Mutations in a minibinder against a hemerythrin-like protein

The target is a hemerythrin-like domain-containing protein from Rhodospirillales.

Target sequence: MIEINFPPLDSDHRFLMAMLDELARAAREGADANLLEDQSLEVTASLESHFAKEERMLEECLDAKRGQHMARHAELLDSMSAMNGAVLSALGPVGAYERVMSFANELALEVAAFDLEAAPGILALQKS

Starting binder sequence: NPMTPLEKDQFAFLSLRYNISVKYLDRAIKDAEKNGPTERTEELIERHTGMIEEATEQMEELLQ

Modelled complex:
Amino acid sequence: MIEINFPPLDSDHRFLMAMLDELARAAREGADANLLEDQSLEVTASLESHFAKEERMLEECLDAKRGQHMARHAELLDSMSAMNGAVLSALGPVGAYERVMSFANELALEVAAFDLEAAPGILALQKS
Amino acid sequence: NPMTPLEKDQFAFLSLRYNISVKYLDRAIKDAEKNGPTERTEELIERHTGMIEEATEQMEELLQ
């Protein structure tokens, strides 16, 4: 996982990636649809909360690319919400695992983009 | 002193993280009790214990 050297955000991203890893492993191990649904809903709620916080950070530092990050966040939330327990159960263990890991990779790309584009401005504002 | 809106957002997320990590820790402990400890259940217990500690520390910092 890419880290931006701002401990609270790095801790948030580590948590999110761990949750996705756990969902992917549960799917691979053939967990029932109810467990997969519960875990999927928890990841979705966590992403919603994390993205709302990031969007407030972008607003406070007047980041020029705030709109692009918000649009990417909405796309990621749509993709995460689509990975409900019924969908993951229907894909089977291997397909569900691959689906979750593909999403985790897409999330990692947004984390990297955030690090390159927004974090320096956020860090500079915090140090003022 | 009241928290800023950003601090309130962070506290809310930390509370969510804490509650989820406690649930997952409990699940891992019960799995180890039912099926016997494994390398996987030990990893999960360590992982979620660490996440609880991180969330707790960060929440304490926000309340100062």

All structures and binding effects described here are computed, and none is measured.

The first mutant is Arg17His. In the binder's first helix, Arg17 forms a salt bridge with target Asp12, hydrogen bonds to Ser11 and rests against Phe15. If this mutation is applied, binding is predicted to go down. Histidine touches target Phe15 and Met19 and bonds to Ser46, but gives up both original polar links. Its short, rigid ring may suit the site less well than a flexible chain. The starting design remains the current lead.

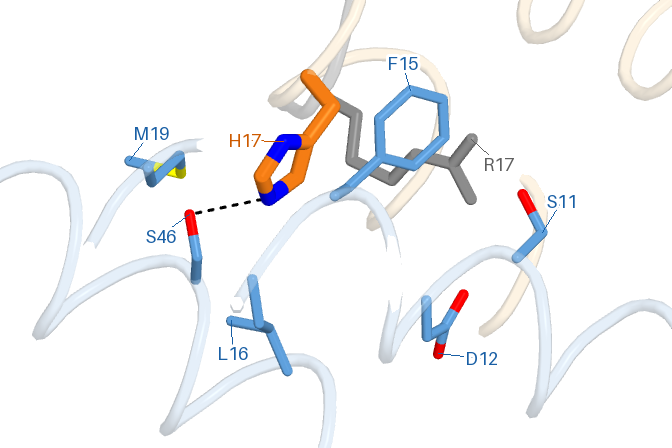
Arg17His, with the old side chain in gray, the new one in orange, and target residues including Ser11, Asp12, Phe15 and Ser46 in blue. Only one of the repeated predictions is pictured each time, with dashes for its possible hydrogen bonds; the text counts only contacts that most of the models share.

Gln10Leu + Phe13Ile + Tyr24Trp alters the same helix. Gln10 hydrogen bonds to target Lys53, Phe13 sits among target Asp12, Leu16, Ser46, Ser49 and His50, and Tyr24 lies against target Met19, Glu22, Gln39 and Glu42, bonding to the last. This variant loses a great deal of predicted affinity. No reliable bound arrangement emerges, so the new contacts are unknown and no single mutation can be blamed.

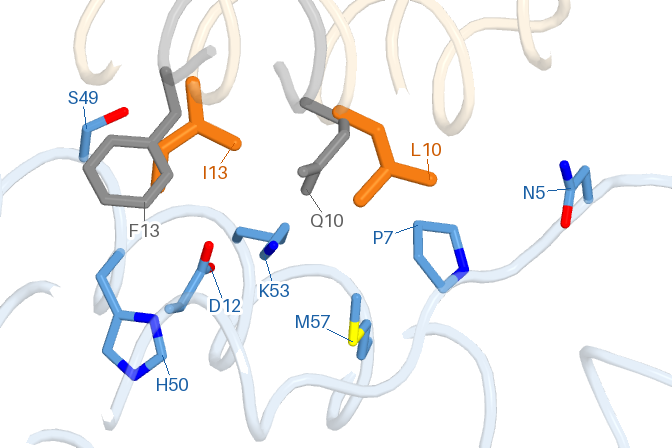
Phe13Ile and Gln10Leu near target Asp12, Ser49, His50 and Lys53.

Phe13Asp + Leu16Phe + Leu44Lys replaces that same phenylalanine, a leucine lying on target Ala45 and Ser46, and a second-helix leucine that grazes target Glu22. The computed verdict is a severely impaired binder. Phe16 and Lys44 keep their predecessors' partners. Asp13 pairs with target Lys53 and bonds to Ser49, but abandons the ring's packing and brings a negative charge close to target Asp12, making it the likeliest culprit.

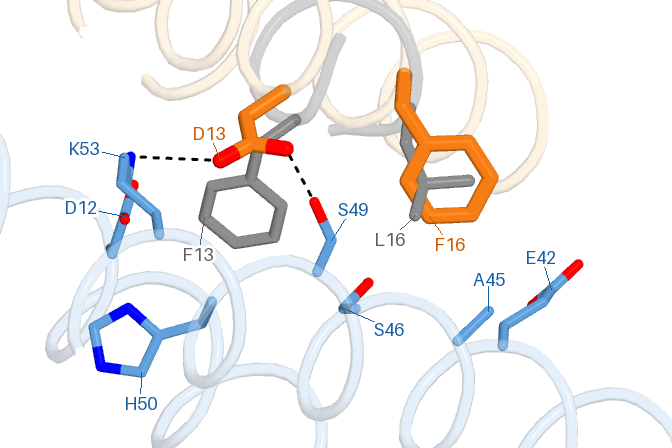
Phe13Asp and Leu16Phe with target Asp12, Ala45, Ser46, Ser49 and Lys53.

Near the start of the first helix, Leu6Trp enlarges a residue that leans on target Arg56 and Met57. With this mutation, binding is expected to fall. Tryptophan keeps target Met57 and reaches Phe6 and Pro8, but leaves Arg56, as does the binder's Pro5. The bulky ring probably unsettles this end of the helix.

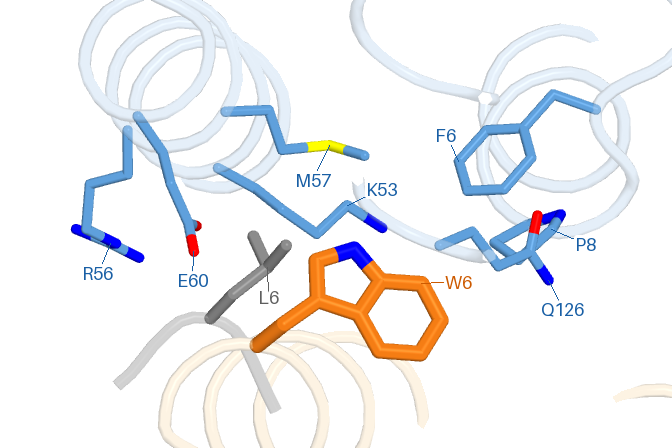
Leu6Trp beside target Phe6, Pro8, Arg56 and Met57.

Arg47Gln + Met51Leu + Glu54Arg runs along the second helix. Arg47 pairs with target Asp21 and Glu22, Met51 covers target Phe15 and Ala18, and Glu54 bonds to target Ser11 and pairs with Arg14. The mutant suffers a large loss of predicted affinity. Gln47 only brushes the target, Leu51 retains just Phe15, and Arg54 finds no stable partner. Losing the charge pairs probably matters, though the effects cannot be separated.

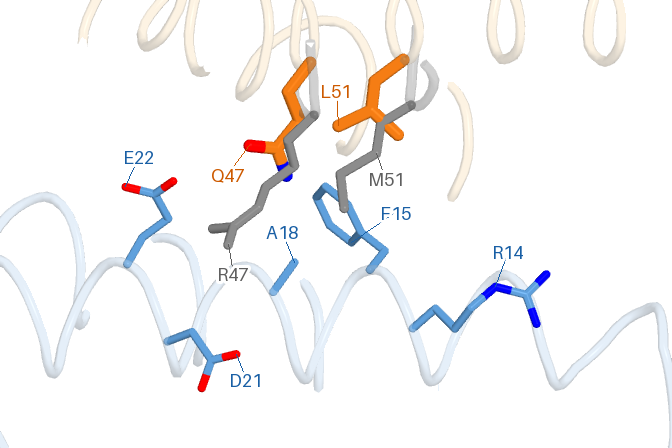
Arg47Gln and Met51Leu facing target Phe15, Ala18, Asp21 and Glu22.

Arg40Asn, early in the second helix, changes a residue that forms a salt bridge with target Glu29. The prediction is an equivalent binder. Asparagine hydrogen bonds to target Arg25 instead, suggesting that the salt bridge is replaceable. The current lead is unchanged.

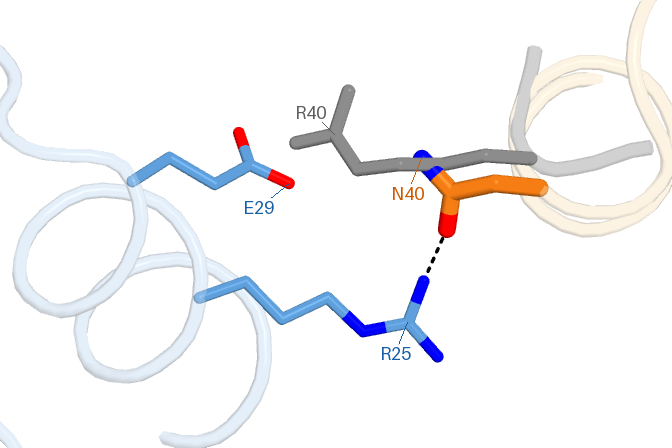
Arg40Asn with target Arg25 and Glu29.

Phe13Tyr adds a hydroxyl to the ring seated by target Leu16 and His50. If this mutation is made, modelled binding drops sharply. Tyrosine keeps most of the same neighbors but loses target Leu16, while binder Asp9 stops packing on target Lys53. The site apparently lacks room, or a bonding partner, for the hydroxyl.

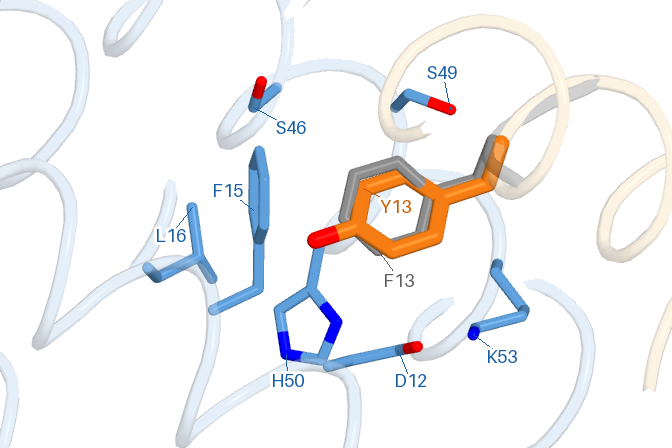
Phe13Tyr among target Asp12, Leu16, Ser46, Ser49 and His50.

Arg40Tyr returns to the arginine paired with target Glu29. This variant gains predicted affinity and becomes the current lead. Tyrosine lies against target Arg25. An aromatic face is a good partner for an arginine side chain, and that packing may supply what asparagine's hydrogen bond does not.

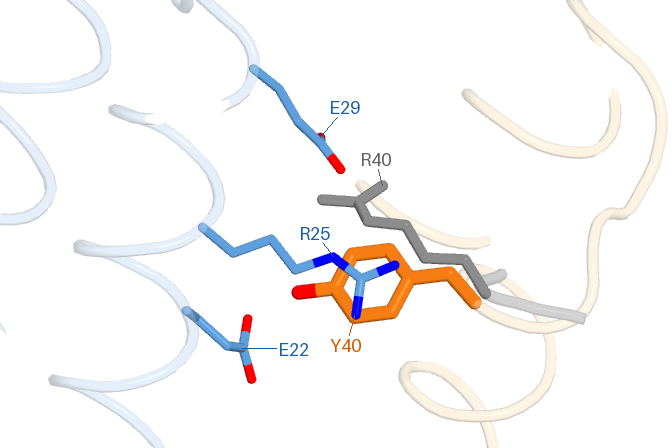
Arg40Tyr with target Glu22, Arg25 and Glu29.

Leu6Tyr + Met51Ala + Glu54Gly involves both helices. In the current lead, Leu6 touches target Arg56, Met57 and Glu60, Met51 touches target Phe15, and Glu54 engages target Ser11 and Arg14. The computed result is a much poorer binder. Tyr6 shifts to target Pro8, Lys53 and Met57, leaving Arg56 as tryptophan does. Ala51 and Gly54 make no lasting contact, and glycine may also weaken the helix.

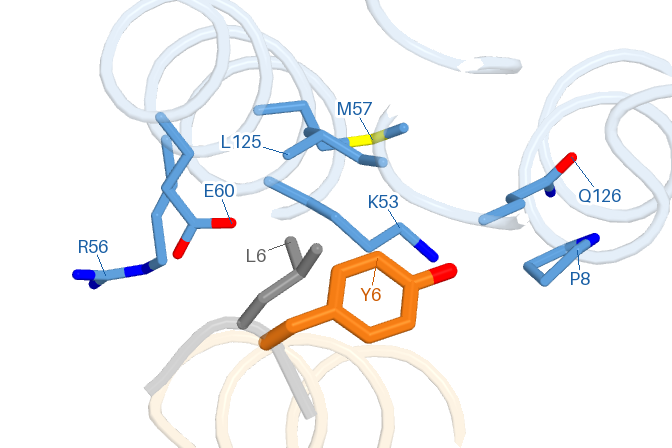
Leu6Tyr near target Pro8, Lys53, Arg56 and Met57.

In Gln10Asn + Thr49Ile + Met51Phe, the original glutamine rests on target Lys53, the threonine has no steady partner, and the methionine lies on target Phe15. With these mutations, binding is predicted to rise, and all three enter the current lead. Asn10 hydrogen bonds to target Lys53, Ile49 stays off the interface, and Phe51 spreads over target Arg14, Phe15 and Ala18. Broader nonpolar coverage is a plausible cause, although no mutation is tested alone.

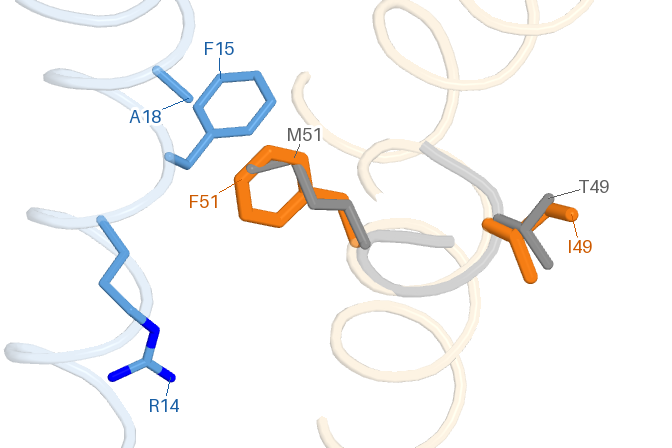
Met51Phe and Thr49Ile, with target Arg14, Phe15 and Ala18.

Met3Leu falls in the binder's opening loop, where methionine has no persistent contact with the target. The variant keeps its predicted affinity but is not adopted. Leucine is equally uninvolved, which probably explains the indifference.

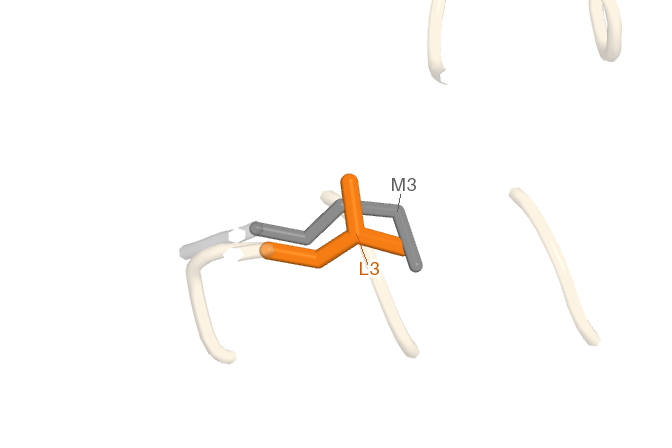
Met3Leu, with no target residue near enough to be drawn.

Leu44Ala shortens a second-helix side chain that now packs against target Glu22. The modelled verdict is an impaired binder. Alanine no longer reaches the target, and binder Arg27 and Arg47 lose their packing on target Leu35 and Ala18, respectively. Leucine seems to support its neighbors as well as making its own contact.

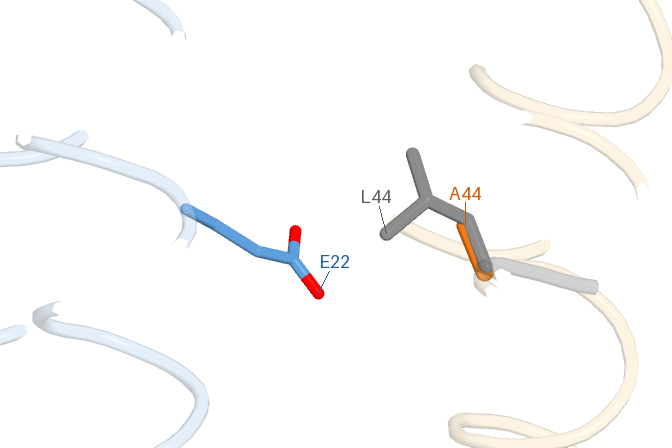
Leu44Ala opposite target Glu22.

Ser21Glu alters a small first-helix residue that only skims target Phe15. If it is applied, binding is expected to fall steeply. Glutamate presses against Phe15, while binder Phe13 loses target Leu16 and binder Arg17 loses its salt bridge to target Asp12. A larger, charged group beside a hydrophobic ring probably costs hydration and disturbs the nearby packing.

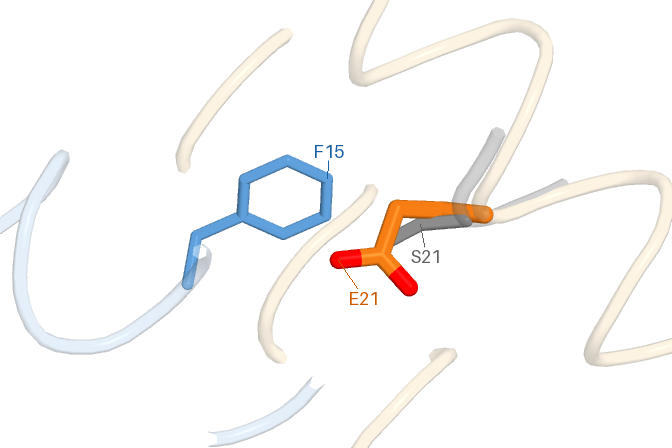
Ser21Glu next to target Phe15.

Arg17Met revisits the arginine that links to target Ser11 and Asp12 and rests on Phe15. The mutant gains predicted affinity and becomes the current lead. Methionine retains only the Phe15 contact, and binder Phe13 now touches that ring too. The polar links are therefore dispensable in the model. Since histidine also forgoes them and fares worse, the advantage probably lies in a flexible, nonpolar chain that molds to Phe15.

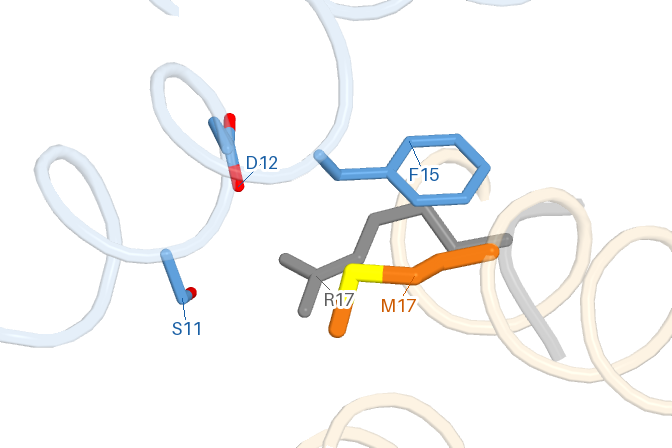
Arg17Met with target Ser11, Asp12 and Phe15.

Late in the second helix, Gln58Phe replaces a hydrogen-bond partner of target Ser11. The computation returns an equivalent binder, and the current lead stands. Phenylalanine settles on target Pro7, while binder Glu54 takes up a bond to Ser11, so gains and losses may cancel.

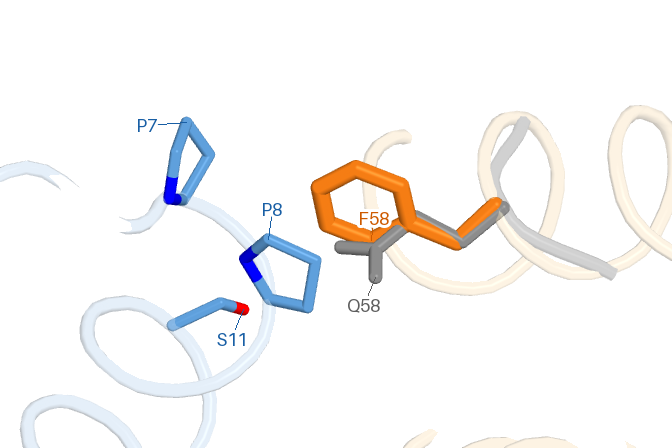
Gln58Phe near target Pro7, Pro8 and Ser11.

Pro5Ser + Lys23Arg + Phe51Met changes a proline on target Arg56, a lysine paired with target Asp38 and Glu42, and the ring covering target Arg14, Phe15 and Ala18. With these mutations, predicted binding goes down. Ser5 still touches Arg56, but Arg23 keeps only Glu42 and Met51 only Phe15. The result is consistent with a preference for phenylalanine at binder position 51, without isolating it.

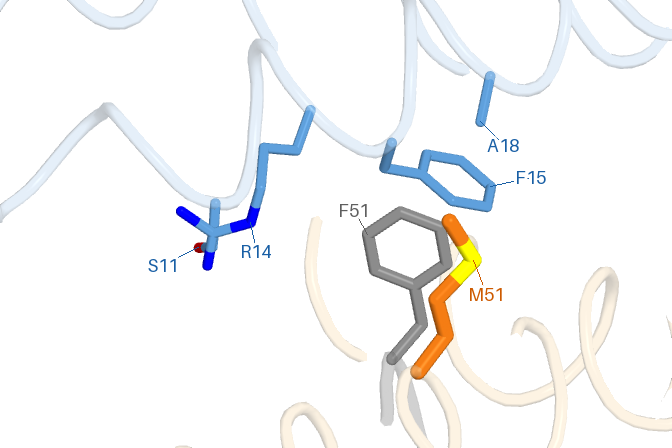
Phe51Met facing target Arg14, Phe15 and Ala18.

Arg27Lys concerns a first-helix residue in glancing contact with target Leu35, Asp38 and Gln39. This variant holds its predicted affinity and is not carried forward. Lysine preserves the charge and just brushes Leu35, so little appears to be at stake.

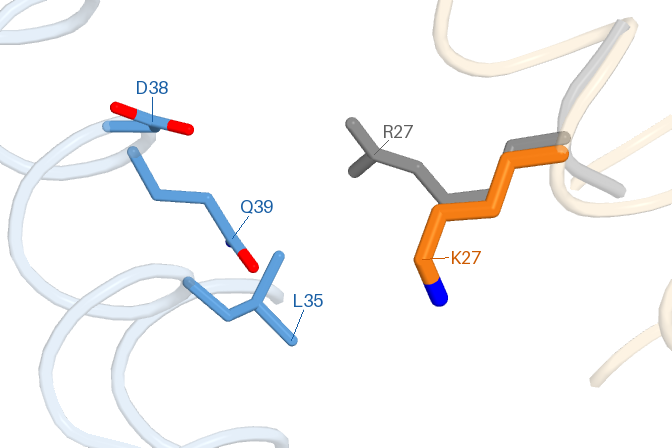
Arg27Lys beside target Leu35, Asp38 and Gln39.

Tyr24His replaces a ring that, in the current lead, packs against and hydrogen bonds to target Glu42. The predicted verdict is a comparable binder, so tyrosine stays. Histidine bonds to both target Glu22 and Glu42 and touches Met19 and Gln39. The added contacts do not explain the flat result, though they show that another hydrogen-bond donor can fit here.

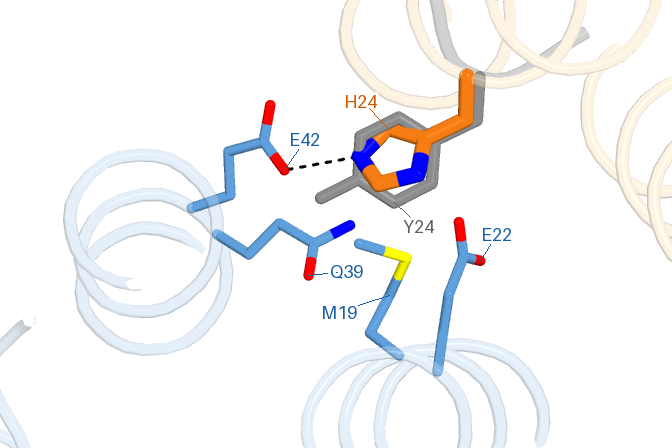
Tyr24His among target Met19, Glu22, Gln39 and Glu42.

Asn10Ser + Tyr24Arg + Tyr40Glu replaces the binder's partners for target Lys53, Glu42 and Arg25, respectively. If these mutations are applied, binding is expected to stay about level. Ser10 hardly reaches Lys53, and Glu40 sits near the like charge of target Glu29. Arg24, however, forms salt bridges with target Glu22 and Glu42, and binder Glu43 pairs with Arg25, which may compensate. The current lead is retained.

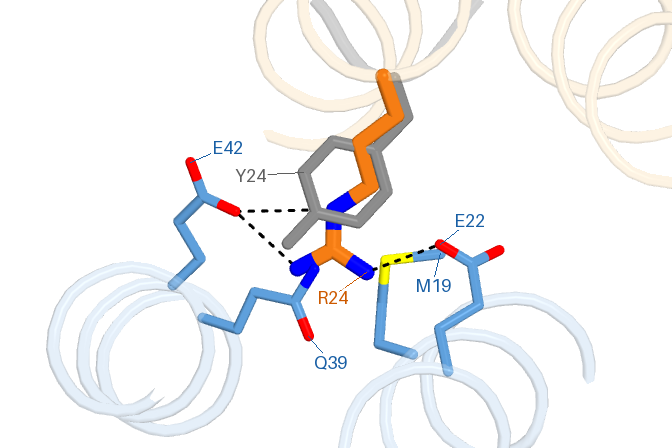
Tyr24Arg with target Met19, Glu22, Gln39 and Glu42.

The best design overall carries Gln10Asn + Arg17Met + Arg40Tyr + Thr49Ile + Met51Phe. It is predicted to bind far better than the starting design, with a confidently modelled interface.

Final binder sequence: NPMTPLEKDNFAFLSLMYNISVKYLDRAIKDAEKNGPTEYTEELIERHIGFIEEATEQMEELLQ

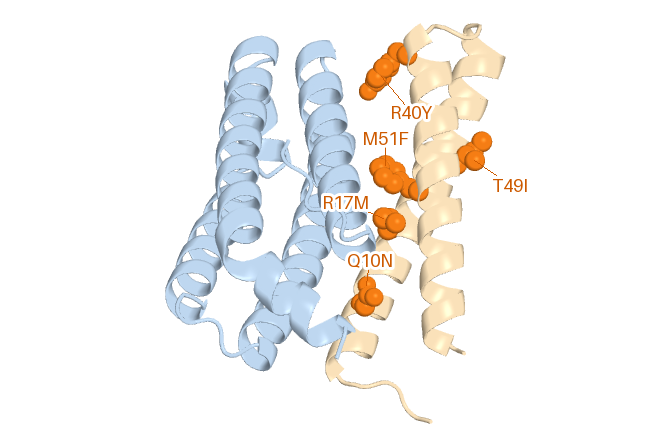
The final complex, with the target in pale blue, the binder in pale orange and the side chains that differ from the start as orange spheres.

For this target, the predictions favor a nonpolar center around its Phe15 and Leu16. Binder position 13 calls for phenylalanine, with even tyrosine heavily penalized. Position 17 prefers methionine to arginine or histidine, and Ile20 adds packing on target Phe15 and Met19. Phenylalanine appears to suit position 51, although that evidence comes from combined mutants. Farther out, the predictions favor leucine at 6 and 44, and tyrosine at 40 against target Arg25.

Around this center, the best model matches the target's charges: binder Asp9 with target Arg56, Lys23 with Asp38 and Glu42, Arg47 with Glu22, and Glu54 with Arg14. Binder position 24 accepts different hydrogen-bond donors facing target Glu42, while positions 3, 27 and 58 tolerate the substitutions tried. The predictions argue against polar groups at 13, glutamate at 21, large rings at 6, trimming Leu44, and stripping the second helix of its packing and charge pairs together.